# A nanobody against a YdhG-like protein from Lactobacillaceae

A tryptophan in a loop near the C-terminus marked one edge of the site on this target, a YdhG-like domain-containing protein from Lactobacillaceae. The rest was mostly helical, with glutamines set among hydrophobic side chains. The binder was a nanobody (VHH). All structures and binding outcomes here were computed, with no affinity measurements behind them.

Target sequence: MTTFAQYLAQIDSPTHRDQFAAVLQWVAQQDPQLTGVIKWNQPMFTAHGTFILGFFAAQHHFTVGPEQVIFDQFLPQIKAQSLKHGKKTFQIPFDQPVPYDLLGQLLQATLTLKATTTSFWWRG

Starting nanobody: QVQLVESGGGLVQPRGSLRLSCAASGFKGPIVFMSWYRQAPGKEREMVSTILVPLNIKNYSDSVKGRFTISRDNAKNTVYLHMNSLKPEDTAVYYCNALSRRSNPWGQGTQVTVSS

In silico complex, binder last:
């Protein structure tokens, strides 16, 4: 699949599809540099060719995947909001409000960190 | 050339206060995070407090919340940790860390000792 529309079409629940679409649309609106792409069968946002933030929809939640260096800085906030998390990802249940303040901080921190980065991944 | 220099550590009695400073120099471009970590003998380094610099949003570990305050002087590129109500458990080497576009350096550390 090569577009967000094609990815969203694979989500069986119309309610979850609409919620996830709203999140992706909201992210796209946060900065004119952000470009939505599909990589490794997942929605991702890039800026000037570098990775900013990735998403994955599961049956009952969606997963947010920042760069490892960014995730580490936000882990206390992720824990404070009782969000399930792995090593560099965290989950937002579809039956919970989306923490847009947290997403906004992740975006701004990453855009600032990677403003001149030319590689897809953070190398520092 | 990129450098973080901590100061302000020392010996203090329980329930006392200290102010740590971390002077940053040589950074090219914006700093994204400035943070304080600490490491007690035989323990792993842990995050104490951090500032997300572009938004001036501050966070604290549960162990220091309500007792420590982080602040930043943008004009001097210096971050402070105001430590109040100190406990023997706060005894550690305190390290400053900054995350910027091309570097994630650490300071040399400053010792804080709270007598028991």
């Amino acid at each position: 699949m090569t577009t967000f529309a094609q990815y969203l079409a694979q989500i069986d629940s119309p309610t979850h599809r609409d919620q996830f679409a709203a999140v992706l649309q909201w992210v796209a609106q946060q900065d004119p540099q952000l470009t939505g792409v599909i990589k490794w069968n997942q929605p991702m946002f890039t800026a000037h060719g570098t990775f900013i933030l990735g998403f994955f929809a599961a049956q009952h939640h969606f997963t947010v995947g920042p760069e490892q260096v960014i995730f580490d800085q936000f882990l206390p906030q992720i824990k404070a909001q009782s969000l399930k998390h792995g090593k560099k990802t965290f989950q937002i249940p579809f039956d919970q409000p989306v923490p847009y303040d947290l997403l906004g901080q992740l975006l701004q921190a990453t855009l600032t960190l990677k403003a001149t980065t030319t590689s897809f991944w953070w190398r520092g | 050339q990129v450098q973080l220099v901590e100061s302000g550590g020392g010996l203090v009695q329980p329930r006392g206060s200290l102010r740590l400073s971390c002077a940053a120099s040589g950074f090219k471009g914006p700093i994204v995070f400035m943070s304080w970590y600490r490491q007690a003998p035989g323990k792993e380094r842990e995050m104490v407090s951090t500032i997300l610099v572009p938004l001036n949003i501050k966070n604290y570990s549960d162990s220091v919340k309500g007792r420590f305050t982080i602040s930043r002087d943008n004009a001097k590129n210096t971050v402070y940790l105001h430590m109040n109500s100190l406990k023997p458990e706060d005894t550690a080497v305190y390290y400053c860390n900054a995350l910027s576009r091309r570097s994630n350096p650490w300071g040399q550390g400053t010792q804080v000792t709270v007598s028991s």

Numbering runs sequentially along each chain, not by an antibody scheme. Every substitution was made in the nanobody, and each trial was compared with the parent, the best design up to that point.

At the start, CDR1 lay across target Q73, F74, A109, T112 and L113. CDR2 ran along target Q105 and Q108 and reached Q77, while CDR3 met target V69, Q73, T112 and L113.

## Trial 1: L52→I

L52→I was predicted to leave the stability of the complex about unchanged, and the parent was kept. In CDR2, leucine had packed against target Q105 and A109, whereas isoleucine turned to target F74. Binder S35 gained a hydrogen bond to target Q73, but binder V32 lost touch with target A109. The gains and losses seem to have cancelled.

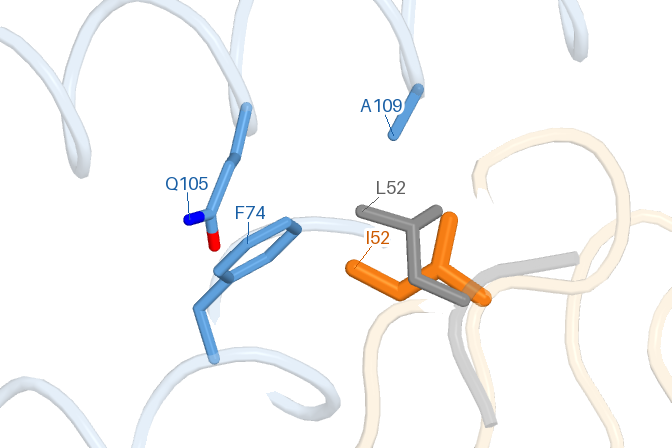
L52→I beside target F74, Q105 and A109, with the old side chain in gray, the new one in orange and target residues in blue. Only one of the repeated predictions is pictured each time, with dashes for its possible hydrogen bonds; the text counts only contacts that most of the models share.

## Trial 2: S35→R + S100→D

S35→R + S100→D was predicted to destabilize the complex and was dropped. S35 in CDR1 had only grazed target Q73, and S100 in CDR3 had brushed target L113 and W122. The variant could not be placed reliably. Arginine may have been too large for its spot, or aspartate poorly suited to hydrophobic neighbours.

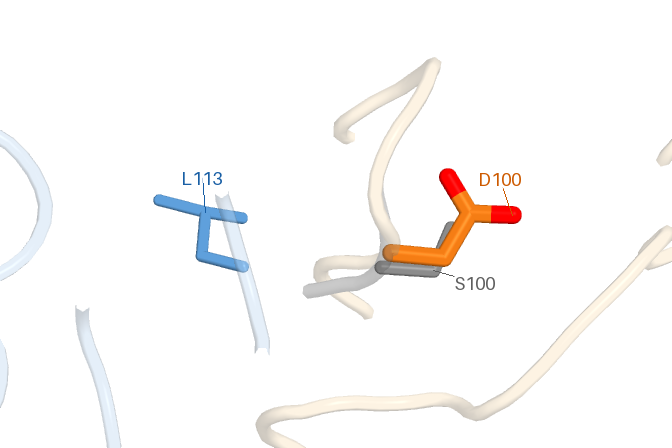
S100→D near target L113.

## Trial 3: F33→T + L52→K + N97→L

The prediction for F33→T + L52→K + N97→L was a large destabilization, so the parent stood. F33 in CDR1 had rested on target Q73, F74 and A109, L52 on target Q105 and A109, and N97 in CDR3 had just reached target Q73. No dependable binding mode emerged. Removing an aromatic ring and adding a charge at the same nonpolar patch could explain this, though the effects were not separated.

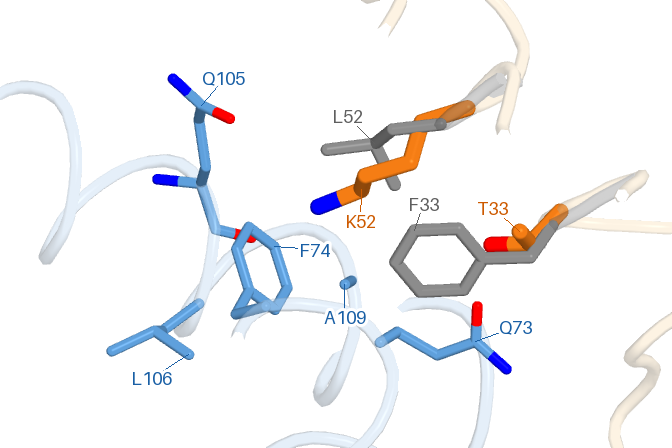
L52→K and F33→T, laid onto the parent's pose, with target Q73, F74, Q105, L106 and A109.

## Trial 4: L55→F + R101→L

Together, L55→F + R101→L were predicted to destabilize the complex, and neither was retained. L55 in CDR2 had lain against target Q105 and Q108. R101 in CDR3 had hydrogen-bonded to the backbone of target T112 and packed against target L113. The new pose was uncertain, but a leucine side chain cannot donate that bond, and phenylalanine may have added a shape mismatch.

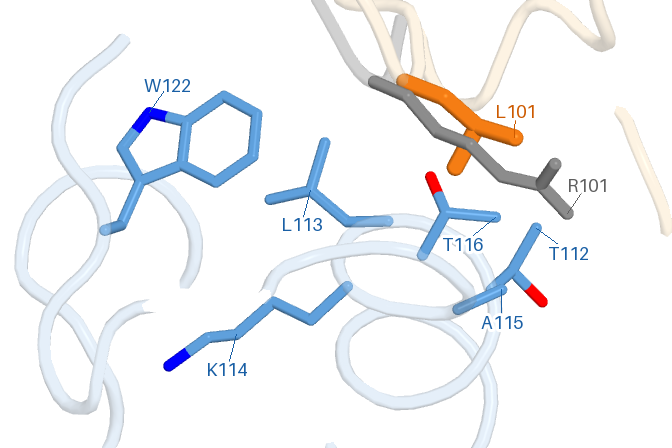
R101→L among target T112, L113, K114, A115, T116 and W122.

## Trial 5: F33→L + I57→G + S100→E

F33→L + I57→G + S100→E was rejected after a prediction that it would destabilize the complex. Leucine offered less surface than the ring that had covered target F74 and A109. Glycine removed the CDR2 side chain lying on target Q105, and glutamate put a charge near target L113. Without a trustworthy pose, any of these remained a possible cause.

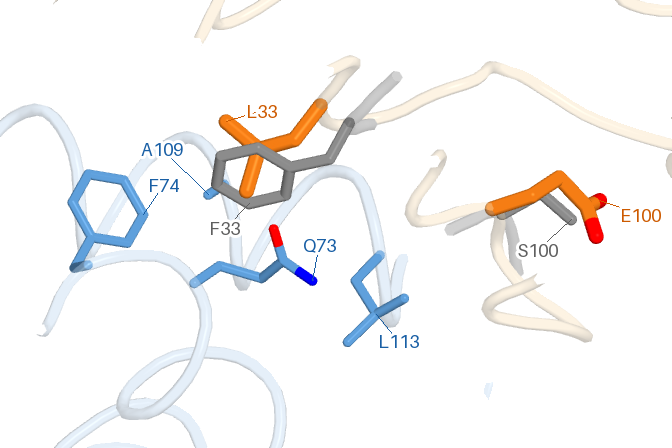
F33→L and S100→E with target Q73, F74, A109 and L113.

## Trial 6: I57→T

I57→T was predicted to stabilize the complex greatly, and this variant became the parent. Both side chains packed against target Q105, so the contacts alone did not explain the gain. Threonine keeps the β-branched shape of isoleucine but is smaller and carries a hydroxyl, which plausibly made it a better neighbour for a glutamine amide.

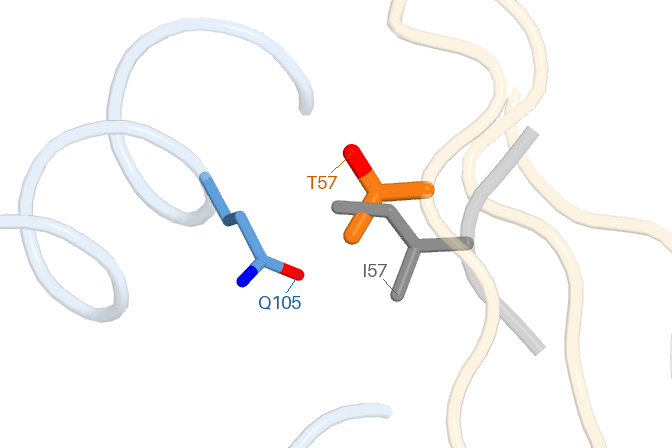
I57→T next to target Q105.

## Trial 7: V32→T + P54→A + L99→K

With V32→T + P54→A + L99→K, the complex was predicted to be strongly destabilized, and the set was discarded. V32 in CDR1 had nestled against target A109, T112 and L113. P54 in CDR2 had touched target T112, and L99 in CDR3 had spanned target V69, Q73 and L113. The variant found no convincing placement, perhaps because a hydroxyl and a charge now faced largely hydrophobic surface.

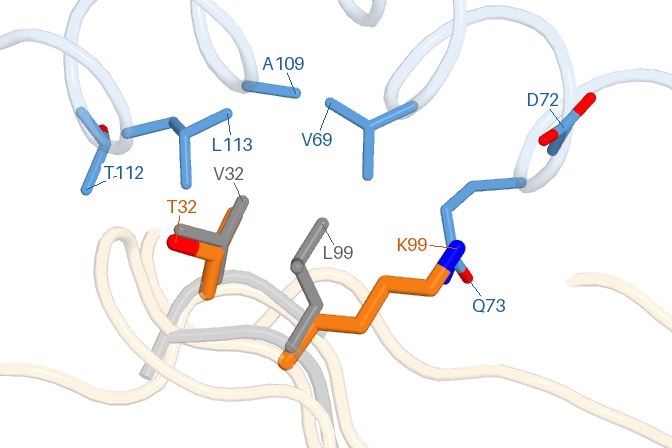
L99→K and V32→T, overlaid on the parent's pose, with target V69, D72, Q73, A109, T112 and L113.

## Trial 8: L55→F

On its own, L55→F was predicted to destabilize the complex severely, and leucine stayed. Where leucine had met both target Q105 and Q108, phenylalanine kept only Q108, and binder P30 came away from target T112. A hydrogen bond from binder S35 and packing from framework M47, both to target Q73, did not compensate. The rigid ring probably fitted this stretch of helix less well.

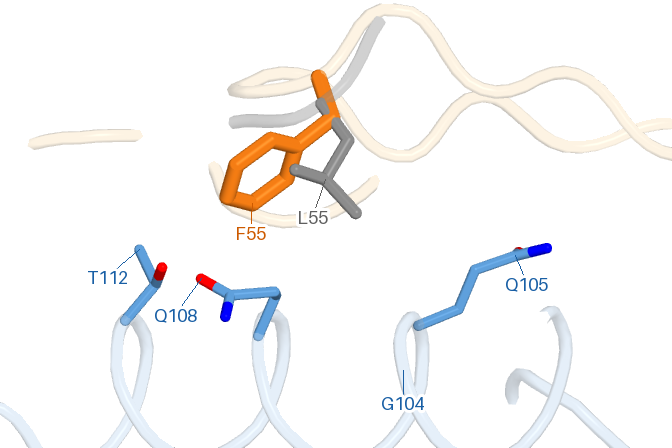
L55→F with target G104, Q105, Q108 and T112.

## Trial 9: P54→S + N104→R

P54→S + N104→R was predicted to stabilize the complex, and both substitutions were carried forward. Serine gave up proline's contact with target T112 and sat lightly against target Q108. In CDR3, N104 had skimmed target Q73, whereas the longer arginine packed on target V69.

The surroundings of target Q73 also changed: binder S35 and T50 formed hydrogen bonds to it and M47 packed against it, while L99 withdrew. Better pairing of that amide may have helped, but neither substitution could be credited alone.

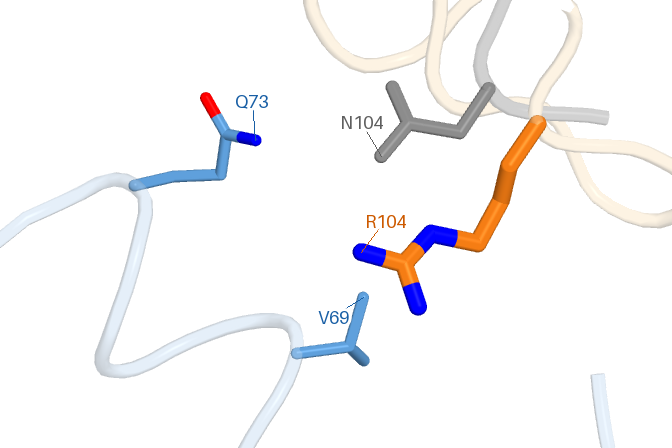
N104→R beside target V69 and Q73.

## Trial 10: V32→L + F33→E + R101→E

A large destabilization was predicted for V32→L + F33→E + R101→E, leaving the parent in place. The variant had no well-defined pose. Leucine added bulk where valine had fitted against target A109, T112 and L113, and glutamate replaced the ring on target F74. R101, in this parent only loosely touching target L113, T116 and W122, had its charge reversed. An acid on the F74 patch was a plausible liability, though not an isolated one.

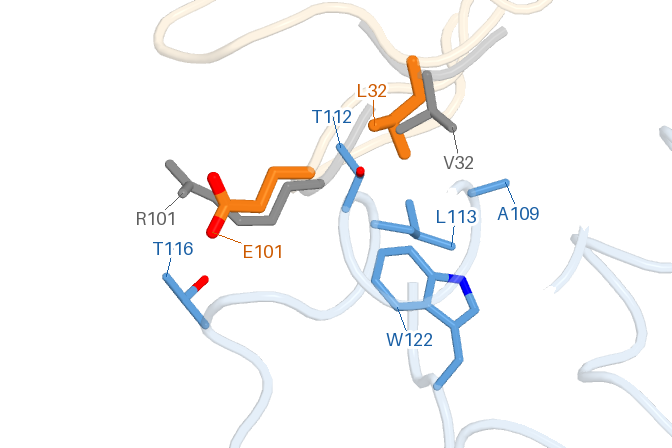
V32→L and R101→E, set on the parent's pose, with target A109, T112, L113, T116 and W122.

## Trial 11: V32→F + N97→H

V32→F + N97→H was also predicted to destabilize the complex greatly and was set aside. No binding geometry could be assigned with confidence. Phenylalanine may have overfilled the space that valine occupied against target A109, T112 and L113, although histidine could equally have crowded the spot where N97 grazed target Q73.

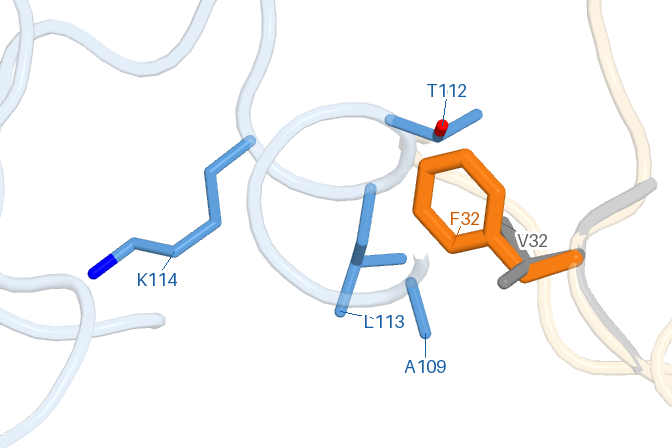
V32→F, placed on the parent's pose, with target A109, T112, L113 and K114.

## Trial 12: L52→I + N59→D + R101→T

The combination L52→I + N59→D + R101→T was predicted to destabilize the complex strongly and went no further. Its placement was unreliable. L52→I had been roughly neutral in an earlier parent, so suspicion fell more on the other changes. Aspartate brought a charge to the CDR2 contact with target Q77, and threonine lacked arginine's reach toward target L113, T116 and W122.

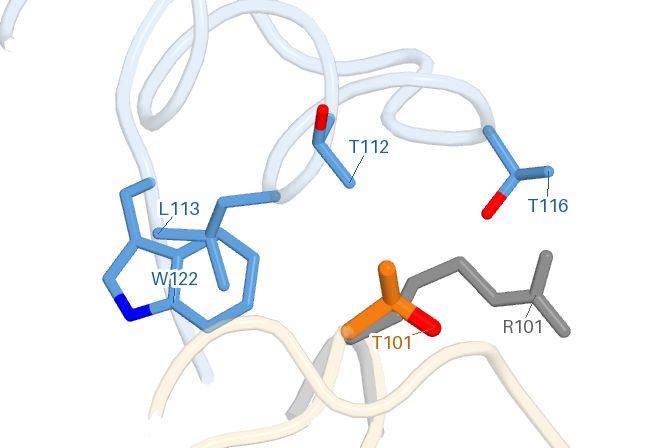
R101→T near target T112, L113, T116 and W122.

## Trial 13: S35→L

S35→L alone was predicted to destabilize the complex heavily, so serine was kept. Its hydroxyl had hydrogen-bonded to target Q73, which leucine merely brushed. The bond from binder T50 to the same glutamine disappeared too, and renewed packing there by binder L99 did not make up for it. The likely cost was leaving an interfacial amide without its polar partners.

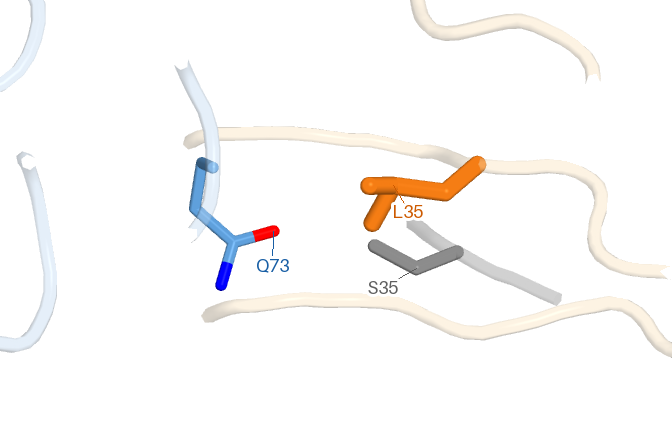
S35→L next to target Q73.

## Trial 14: K28→T

For K28→T, the predicted stability of the complex was essentially the same, and the parent remained. Neither lysine nor threonine at this CDR1 position made lasting contact with the target, consistent with the lack of effect.

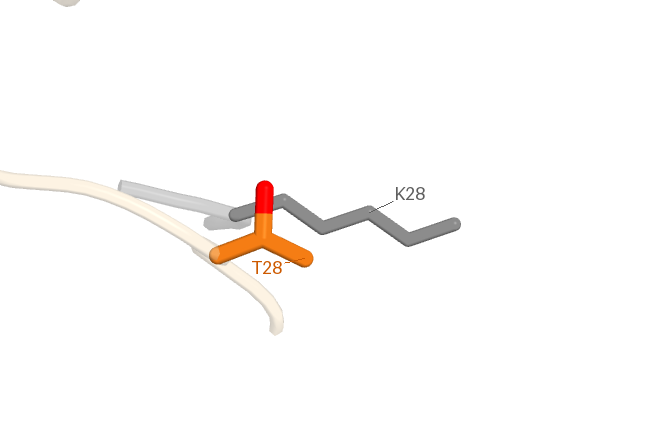
K28→T, with no target residue close enough to be drawn.

## Trial 15: K28→T + G29→F + I31→P

K28→T + G29→F + I31→P was predicted to stabilize the complex and gave the new parent. None of these CDR1 positions engaged the target steadily before or after, so contacts offered no explanation. Since K28→T alone had changed little, the gain probably involved one or both of the others. Losing a glycine and gaining a proline may have stiffened the loop that presents binder V32 and F33.

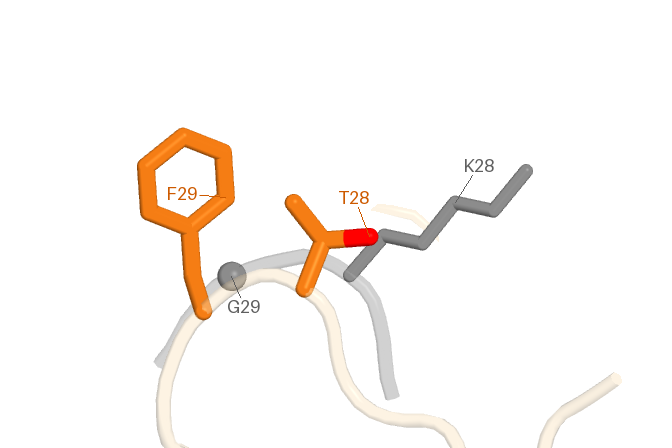
K28→T and G29→F, with no target residue near enough to show.

## Trial 16: S35→Q + T57→S + L99→H

S35→Q + T57→S + L99→H was predicted to leave the complex greatly destabilized and was not adopted. In this parent, S35 hydrogen-bonded to target Q73, T57 both hydrogen-bonded to and packed on target Q105, and L99 bridged target V69 and L113. The variant's pose was unresolved. Glutamine may have been too long, serine lacked threonine's methyl group, and histidine was a polar replacement at a hydrophobic contact.

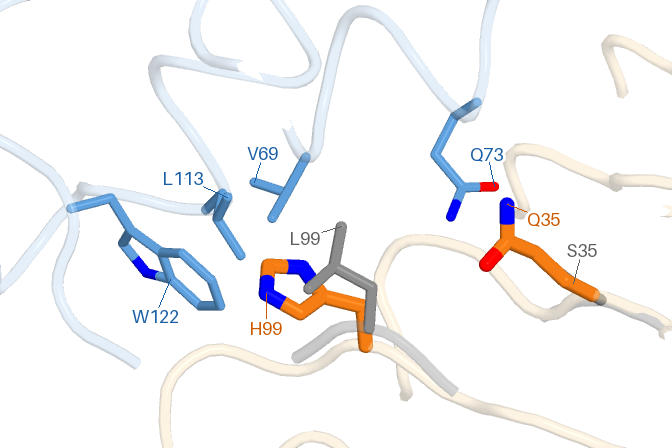
L99→H and S35→Q, superposed on the parent's pose, with target V69, Q73, L113 and W122.

## Trial 17: S54→P + T57→I + S103→D

S54→P + T57→I + S103→D was predicted to destabilize the complex, and the parent was retained. S54 had by now been modelled hydrogen-bonding to target Q108, and proline exchanged that bond for packing on target T112. Isoleucine still touched target Q105 but lost the hydrogen bond, and binder N59 left target P76. Position 103 in CDR3 had no steady contact either way. The lost polar pairing was the likeliest cause, in keeping with trial 6.

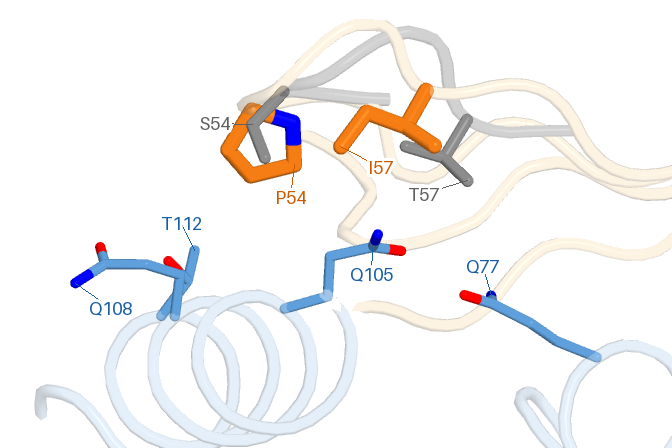
T57→I and S54→P with target Q77, Q105, Q108 and T112.

## Trial 18: S35→L + L55→G + R101→S

Strong destabilization was predicted for S35→L + L55→G + R101→S, which was discarded. No credible pose was found. The substitutions removed the hydroxyl bonded to target Q73, the leucine lying on target Q105 and Q108, and the arginine that reached the backbone of target T112. S35→L had been costly by itself, so the share of the others was unclear.

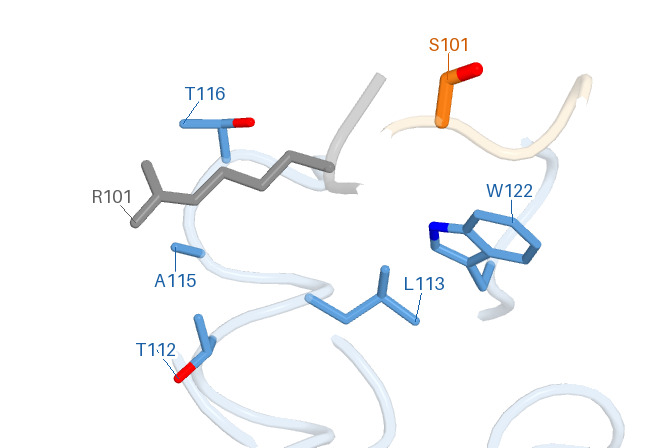
R101→S, laid onto the parent's pose, with target T112, L113, A115, T116 and W122.

## The best design and what the target wants

The best design came from trial 15 and carried K28→T + G29→F + I31→P + P54→S + I57→T + N104→R. It was predicted to form a far more stable complex than the starting nanobody, with a confidently modelled interface.

Final nanobody: QVQLVESGGGLVQPRGSLRLSCAASGFTFPPVFMSWYRQAPGKEREMVSTILVSLNTKNYSDSVKGRFTISRDNAKNTVYLHMNSLKPEDTAVYYCNALSRRSRPWGQGTQVTVSS

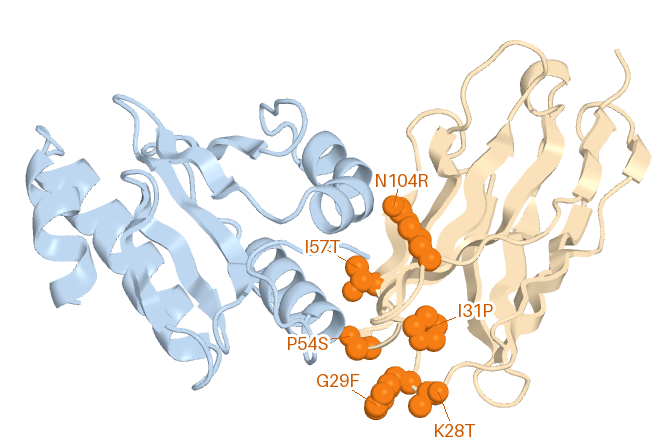
The whole final complex, with the target in pale blue, the nanobody in pale orange and side chains that differ from the start as orange spheres.

The predictions favored hydrophobic cover for the nonpolar part of the site: binder V32 on target A109, T112 and L113, F33 on target F74 and A109, L52 on target A109, and L99 on target V69 and L113. Variants that put charge or polarity at these positions, or more bulk at 32, all fared worse, though always with other substitutions present.

At the target's glutamines, the predictions favored small hydroxyl side chains: binder S35 and T50 for Q73, T57 for Q105 and S54 for Q108. Single substitutions made the clearest case for threonine over isoleucine at 57, serine over leucine at 35, and leucine over phenylalanine at neighbouring 55.

At the margins, binder M47 and N59 packed on target P76, and R101 hydrogen-bonded to the backbone of target T112. Every variant lacking that arginine did worse, although it was never changed alone. Binder R104 and the altered CDR1 loop belonged to favored combinations but were not among the final contacts. Overall, the predictions favored keeping the hydrophobic contacts snug and uncharged, giving the glutamines compact hydrogen-bonding partners, and avoiding extra bulk at binder positions 35 and 55.